User: What chemical problem does a binder face on this PCP from Streptomyces?
Target sequence: MDTSTSTGDQELRAQVRDAVAQLLGTAPGEIPDDANLILLGLGSLEVMRLSSRWRRGGFPVDFDSLLSDPTVTGFSRALAEAKARSETTGGAA
Starting nanobody: QVQLQESGGGLVQAGGSLRLSCAASERSSSIRAVGWFRQGPGKEREFAAAILLFGGRTYYADSVKGRFTISRDNDKNTVYLQMNSLKPDDTAVYYCAARKSALVPTLYKPSRYAYWGQGTQVTVSS

Backbone model:
């Protein structure tokens, strides 16, 4: 089952879309959710910059996980999973 | 405001080479891509090549692949189009253009470019 169908998940997807749109210099509506962002023009340095920004914001994603599915959907899933892991790992090892 | 000026056009025999330059009046942090377009006699303006300023990836129309190379010199705010193996069909006015978007599927669309040079004539004789 997908772990992400809540209102928070929609807000996270919107944040990802906005961030990617800013880096591409385009409107968020021009970015399909499942389009390969690298093919759309997002560079590897920009993905590294996003991973760093999100890690500082409490989403411990890494560069390789973002590149494994470089889409708005894929980035959003990676962020949601990273946040869920960080919130549950205080008692789990 | 970015102002673009092309140079390097001229008359050349088929098989020859030219290098076009597109100089920008100043560096702009908002520019994400530079493209070259061309308009032949009786034809619409068409895409030739583009470069993304972050990372330097390049894109070419099928008609020029393998013959044209776009590159840039960050220190001089200049983008180049090296044109080799020129053919009479390459005869056109060549325009450089710049825009604030790196969105690749729209690189070929002239309407998606905000800044344009005045153009430089390239004429390839047989």
């Amino acid at each position: 089952m997908d772990t992400s169908t809540s209102t928070g998940d929609q807000e996270l997807r919107a944040q990802v879309r906005d961030a990617v749109a800013q880096l591409l210099g385009t409107a968020p509506g021009e970015i399909p959710d499942d389009a390969n962002l690298i093919l759309l023009g997002l560079g590897s340095l920009e993905v590294m910059r996003l991973s760093s920004r999100w890690r500082r914001g409490g989403f411990p994603v890494d560069f390789d996980s973002l590149l494994s599915d470089p889409t708005v959907t894929g980035f959003s899933r990676a962020l949601a999973e990273a946040k869920a892991r960080s919130e549950t790992t205080g008692g789990a090892a | 405001q970015v102002q673009l000026q092309e140079s390097g056009g001229g008359l050349v025999q088929a098989g020859g080479s030219l290098r076009l330059s597109c100089a920008a009046s100043e560096r702009s942090s908002s520019i994400r891509a530079v493209g070259w377009f061309r308009q032949g006699p009786g034809k619409e303006r068409e895409f030739a090549a583009a470069i993304l300023l972050f990372g330097g990836r390049t894109y070419y129309a099928d008609s020029v692949k393998g013959r044209f190379t776009i590159s840039r010199d960050n220190d001089k705010n200049t983008v180049y189009l090296q044109m080799n193996s020129l053919k009479p069909d390459d005869t056109a006015v060549y325009y450089c253009a710049a825009r604030k978007s790196a969105l690749v599927p729209t690189l070929y669309k002239p309407s998606r470019y905000a800044y344009w040079g005045q153009g430089t004539q390239v004429t390839v004789s047989s």

Model: It must fit a patch of helices and loops that mixes greasy leucines, acidic glutamates and exposed backbone. Every structure and binding verdict here comes from computation, not experiment. Numbering runs sequentially along each chain, without an antibody scheme.

Initially, the binder's CDR3 loop lies against target Leu24, Thr26, Glu30 and Leu40. CDR2 meets the Ile38 to Glu46 stretch, and Arg32 in CDR1 hydrogen-bonds to the target backbone at Gln22 and Leu23.

User: Each round makes swaps in the best design so far. How would you describe the impact of leucine 52 to phenylalanine, lysine 100 to isoleucine, alanine 102 to glycine and arginine 112 to lysine?

Model: Strongly negative, most likely. Binder Leu52 originally rests on target Gly41, Lys100 grazes Leu24 and Gly25, Ala102 pairs backbones with Leu24, and Arg112 forms a salt bridge with Glu30. The variant has no reliable placement, and no single swap can be blamed.

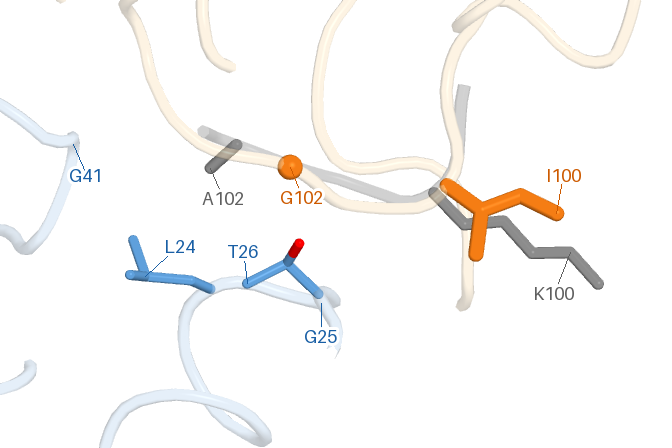
Alanine 102 to glycine and lysine 100 to isoleucine, overlaid on the earlier pose near target Leu24 and Gly25, with old side chains gray, new ones orange and target residues blue. Each close-up shows one of several predicted models, with close polar atoms joined by dashes; the discussion ignores those that don't recur across predictions.

User: Sort phenylalanine 54 to arginine, in CDR2: stronger binder, weaker or unchanged?

Model: Stronger, by prediction, so it carries forward. Phenylalanine only leans on target Glu46. Arginine keeps that contact and adds a salt bridge, which probably outweighs binder Leu103 losing touch with target Thr26.

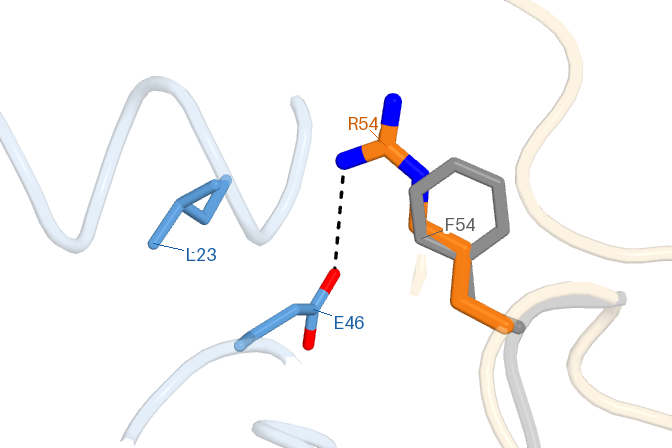
Phenylalanine 54 to arginine, with target Leu23 and Glu46.

User: Does it bind better with valine 104 to methionine?

Model: No, it is predicted to be far worse. This CDR3 valine nestles against target Leu40 while their backbones hydrogen-bond. Methionine yields no trustworthy pose, perhaps because its longer chain disturbs that close fit.

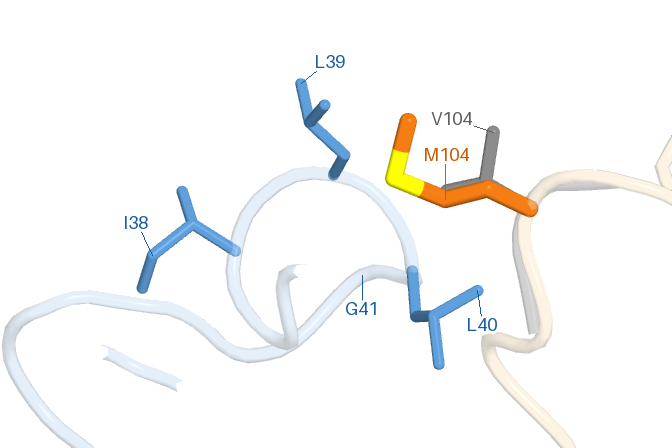
Valine 104 to methionine, overlaid on the earlier pose near target Leu40.

User: What is the impact of arginine 57 to tryptophan?

Model: Very negative, most likely. From CDR2, arginine hydrogen-bonds to the backbone of target Ile38, Gly41 and Leu42. Tryptophan's single ring NH probably cannot replace that array of donors, and the binder's position becomes uncertain.

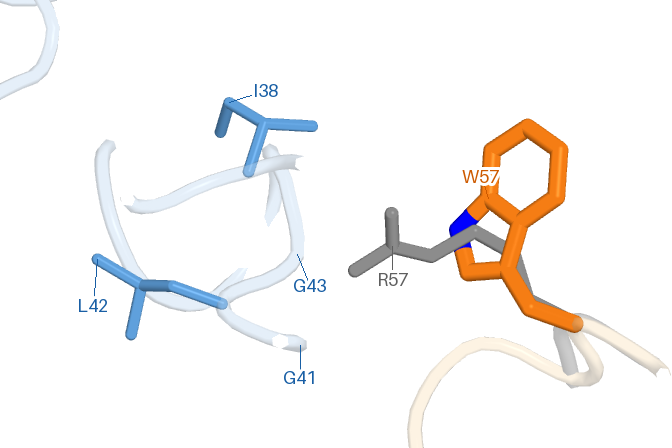
Arginine 57 to tryptophan, with target Ile38, Gly41 and Leu42.

User: Stronger, weaker or unchanged with leucine 52 to serine?

Model: Much weaker, as modelled. This CDR2 leucine now just brushes target Gly41, and serine makes no lasting contact. Although binder Arg32 gains contact with target Gly25, Arg57 loses its bond to Gly41, suggesting that leucine helps position it.

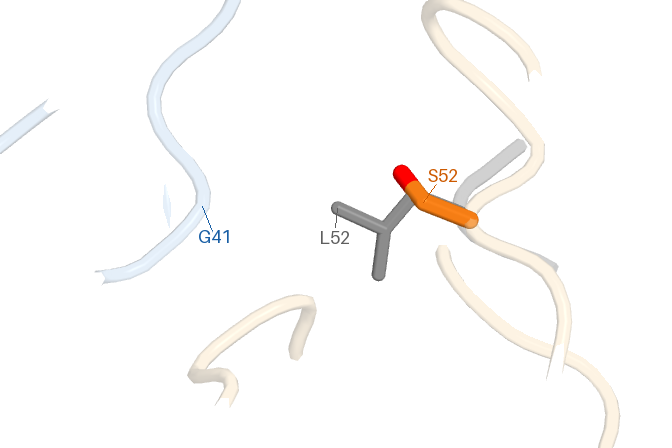
Leucine 52 to serine, with target Gly41.

User: Is binding better with serine 101 to asparagine, alanine 102 to serine, valine 104 to leucine and proline 105 to phenylalanine?

Model: No, far worse in the prediction. These CDR3 residues normally line the target's Leu24 loop and Leu40. All grow larger, and no dependable pose emerges. Crowding is plausible, but its source is unclear.

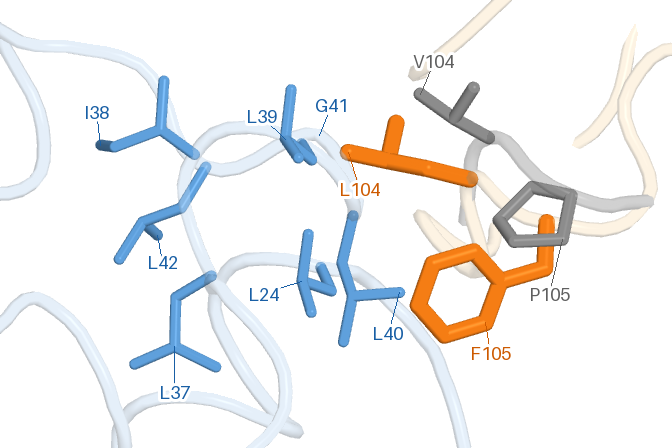
Valine 104 to leucine and proline 105 to phenylalanine, overlaid on the earlier pose near target Leu40.

User: How would you describe serine 101 to tyrosine alone?

Model: Sharply negative, most likely. Serine only skims target Leu24, Gly25 and Thr26, yet tyrosine leaves the complex without a convincing arrangement. There may be little room for a ring.

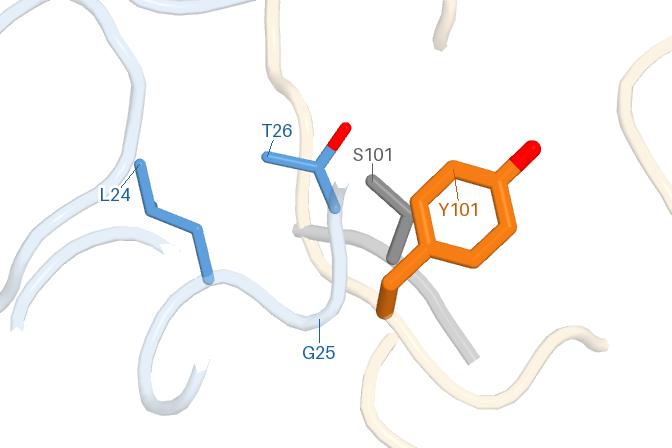
Serine 101 to tyrosine, overlaid on the earlier pose near target Leu24, Gly25 and Thr26.

User: Which bin suits leucine 103 to phenylalanine, in CDR3?

Model: Stronger predicted binder, and it is kept. Leucine touches target Glu30 and Leu40. The broader ring also covers Leu24 and Thr26, and its backbone bonds to Leu24. The loop seems better seated, since binder Ser101 now hydrogen-bonds to the Leu24 and Gly25 backbone.

Binder Arg32 also gains a salt bridge to target Glu46, while Arg54 loses its packing there and Arg57 its bond to Leu42.

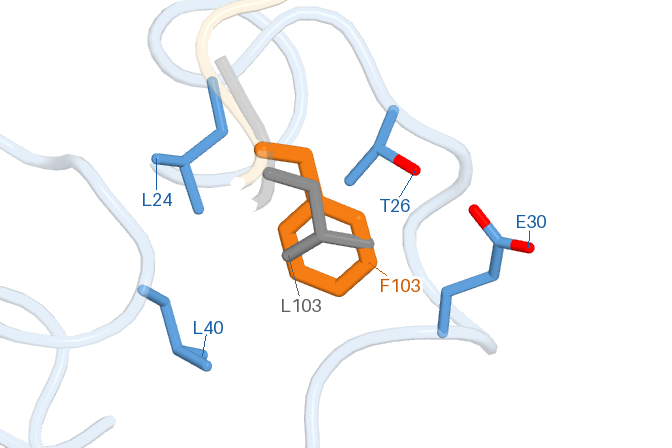
Leucine 103 to phenylalanine, with target Leu24, Thr26, Glu30 and Leu40.

User: Does arginine 57 to lysine improve binding?

Model: No, it is expected to be worse. The backbone bonds to target Ile38 and Gly41 vanish, leaving a glancing touch on Leu39. Lysine keeps the charge, so arginine's flat, branching tip is probably what matters.

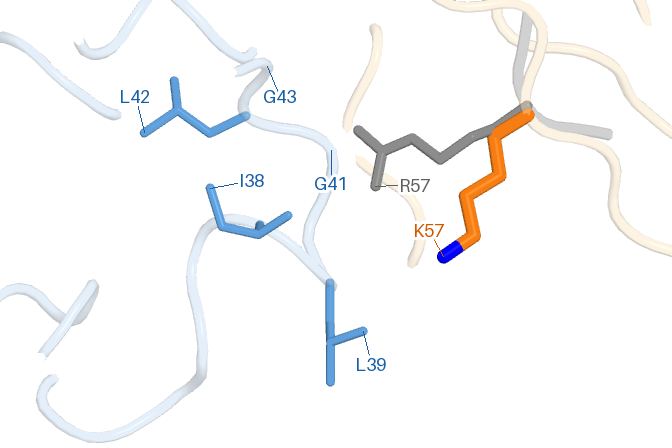
Arginine 57 to lysine, with target Ile38, Leu39 and Gly41.

User: What impact does serine 101 to tyrosine have with Phe103 present?

Model: Strongly negative again, most likely. Tyrosine lies against target Leu24 and Gly25 but forfeits serine's hydrogen bonds to both. A small hydroxyl-bearing side chain seems to suit this backbone better.

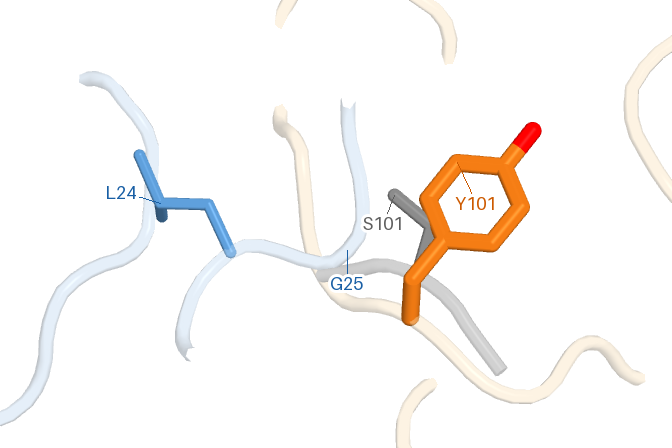
Serine 101 to tyrosine, with target Leu24 and Gly25.

User: How would you sort serine 101 to threonine, phenylalanine 103 to serine, valine 104 to phenylalanine and arginine 112 to asparagine?

Model: Much weaker, by prediction. Together they alter CDR3's grip on target Gly25 and Leu40 and remove the arginine that bonds to Thr26 and Glu30. No reliable pose remains to separate their effects.

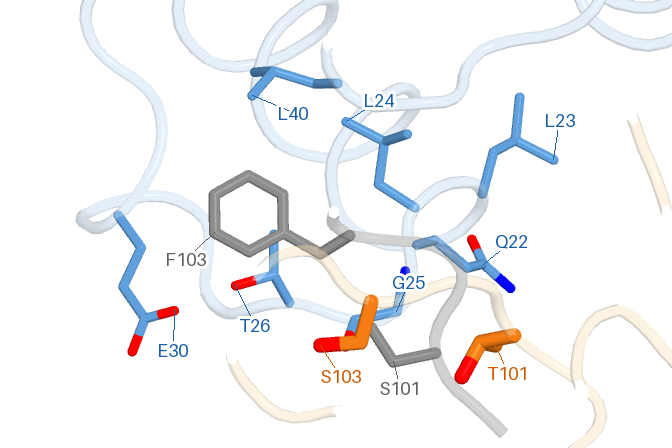
Phenylalanine 103 to serine and serine 101 to threonine, with target Leu24, Gly25, Glu30 and Leu40.

User: Is it better with leucine 52 to proline, arginine 57 to lysine, serine 101 to threonine and phenylalanine 103 to serine?

Model: No, it is computed to be far worse. The residues facing both target loops, around Gly25 and Gly41, change together, and the placement is uncertain. Lys57 is unfavorable alone, but the others' shares are unknown.

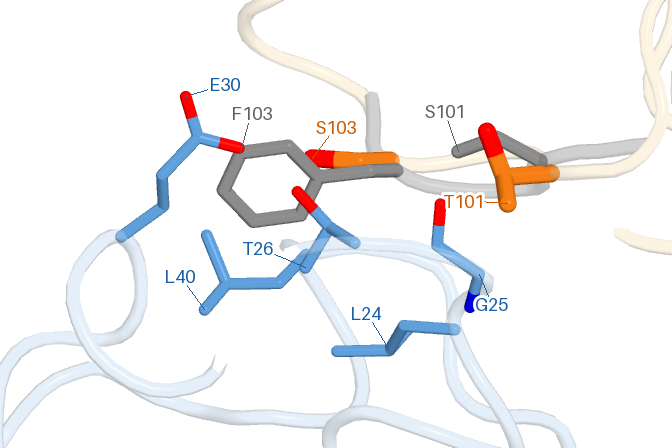
Phenylalanine 103 to serine and serine 101 to threonine, overlaid on the earlier pose near target Leu24, Gly25 and Leu40.

User: What is the effect of serine 28 to aspartate, arginine 54 to leucine, arginine 99 to lysine and phenylalanine 103 to leucine?

Model: Very negative, most likely. Binder positions 28 and 99 make no steady contact either way. Leu54 touches target Glu46 without a salt bridge, Arg32 loses its own bridge there, and Leu103 gives up Leu24 and Thr26. These losses may add up, outweighing small gains elsewhere.

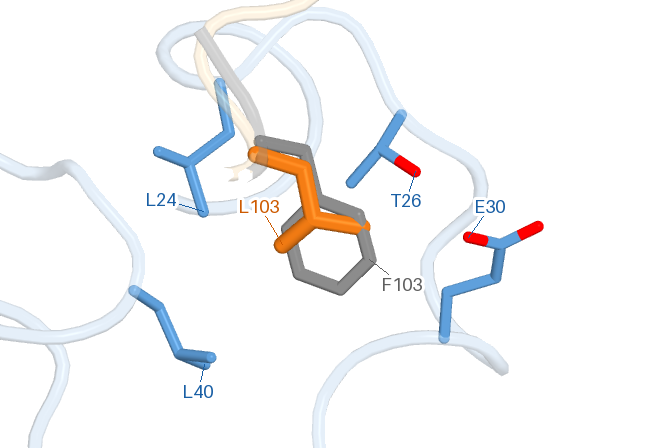
Phenylalanine 103 to leucine, with target Leu24, Thr26, Glu30 and Leu40.

User: Stronger, weaker or unchanged with serine 28 to aspartate, serine 29 to aspartate, arginine 32 to lysine and arginine 54 to serine?

Model: Stronger, as modelled, and all four carry forward. The CDR1 aspartates stay off the target, and Lys32 loses arginine's bonds to target Leu23 and Glu46. Ser54 hydrogen-bonds to Glu46 without putting a positive charge beside target Arg49, as Arg54 does. Binder Arg57 also regains Leu42. Less repulsion may help, but no swap can take sole credit.

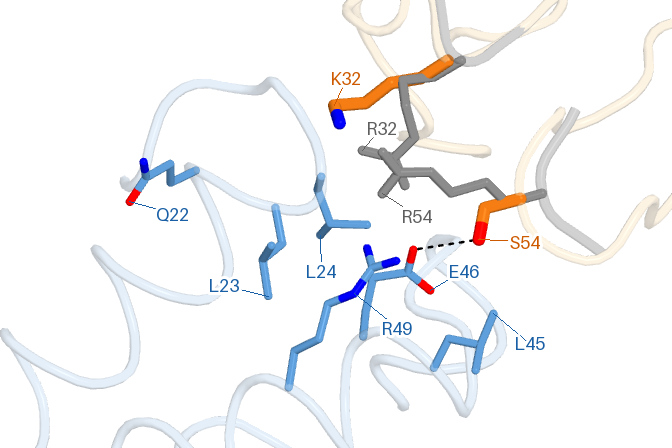
Arginine 32 to lysine and arginine 54 to serine, with target Leu23, Glu46 and Arg49.

User: Does it bind better with aspartate 29 to serine, phenylalanine 103 to leucine, proline 105 to isoleucine and alanine 114 to lysine?

Model: No, far worse by prediction. Binder positions 29 and 114 stay clear of the target, Ile105 meets target Leu40 as proline does, and Leu103 loses Glu30. The contacts scarcely explain so large a drop.

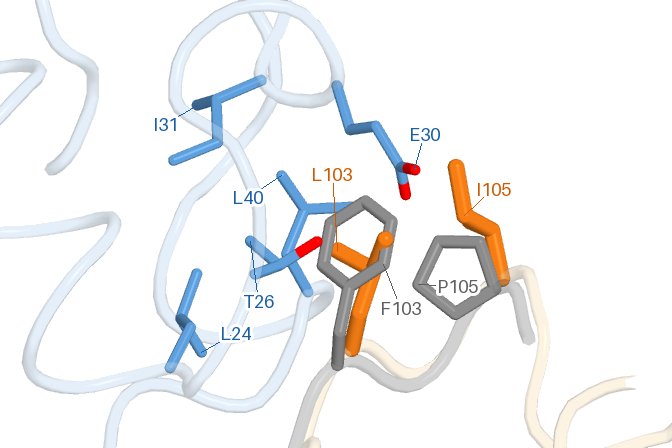
Phenylalanine 103 to leucine and proline 105 to isoleucine, with target Thr26, Glu30 and Leu40.

User: How would you describe leucine 52 to isoleucine?

Model: Negative, most likely. The faint contact with target Gly41 disappears, and binder Arg57 loses its hold on Gly41 and Leu42. As with serine, the cost seems indirect, and here a mere shift in branching is enough.

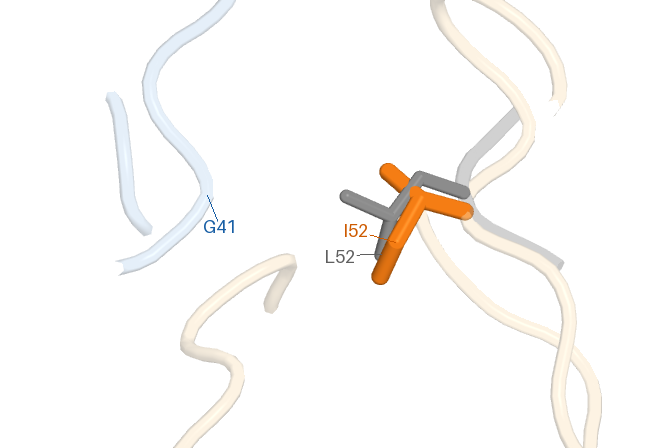
Leucine 52 to isoleucine, with target Gly41.

User: Which bin for serine 101 to tryptophan?

Model: Much weaker, in the prediction. Serine's hydrogen bonds to target Leu24 and Gly25 give way to no credible pose. Like tyrosine, tryptophan is probably too bulky here.

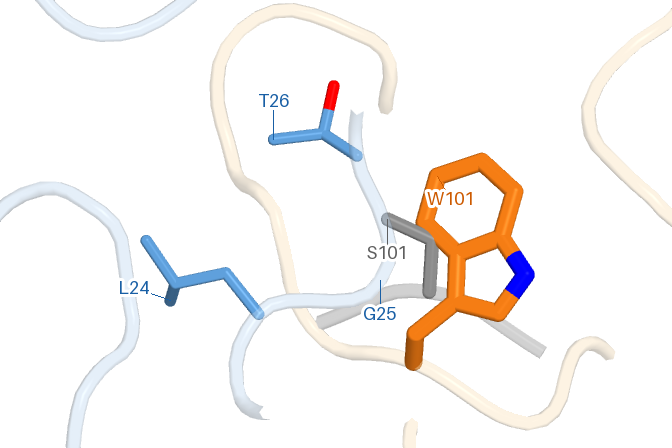
Serine 101 to tryptophan, with target Leu24, Gly25 and Thr26.

User: Which design comes out best?

Model: The one carrying Asp28, Asp29, Lys32, Ser54 and Phe103. Its predicted binding is far better than the start's, with a confidently modelled interface.
Final sequence: QVQLQESGGGLVQAGGSLRLSCAASERDDSIKAVGWFRQGPGKEREFAAAILLSGGRTYYADSVKGRFTISRDNDKNTVYLQMNSLKPDDTAVYYCAARKSAFVPTLYKPSRYAYWGQGTQVTVSS

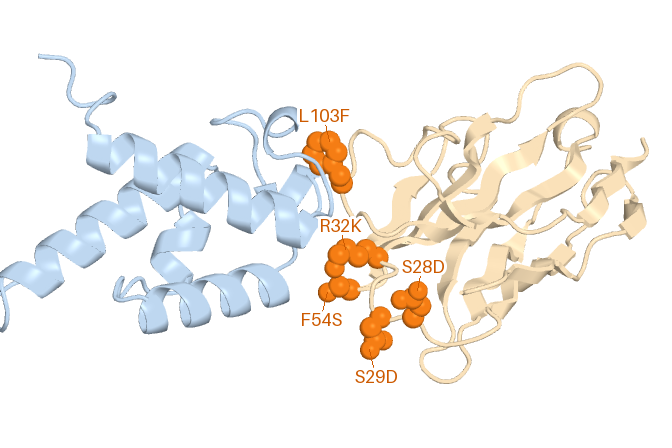
The final complex, target pale blue and binder pale orange, with side chains that differ from the start as orange spheres.

User: What does this target want from a binder?

Model: The predictions favor hydrogen bonds to its exposed backbone. Binder Arg57 serves target Ile38, Gly41 and Leu42, apparently supported by Leu52. Small Ser101 serves Leu24 and Gly25, while Ala102 and Val104 pair backbones with Leu24 and Leu40.

They also favor aromatic Phe103 across target Thr26, Glu30 and Leu40, with compact Val104 and Pro105 against Leu40. Binder Arg112 pairs with Glu30, though it is never varied alone. Position 54 seems to need a polar partner for Glu46, perhaps best uncharged given nearby target Arg49.

The predictions argue against large rings at 101, methionine at 104, and replacing Arg57 or Leu52, even with close chemical relatives.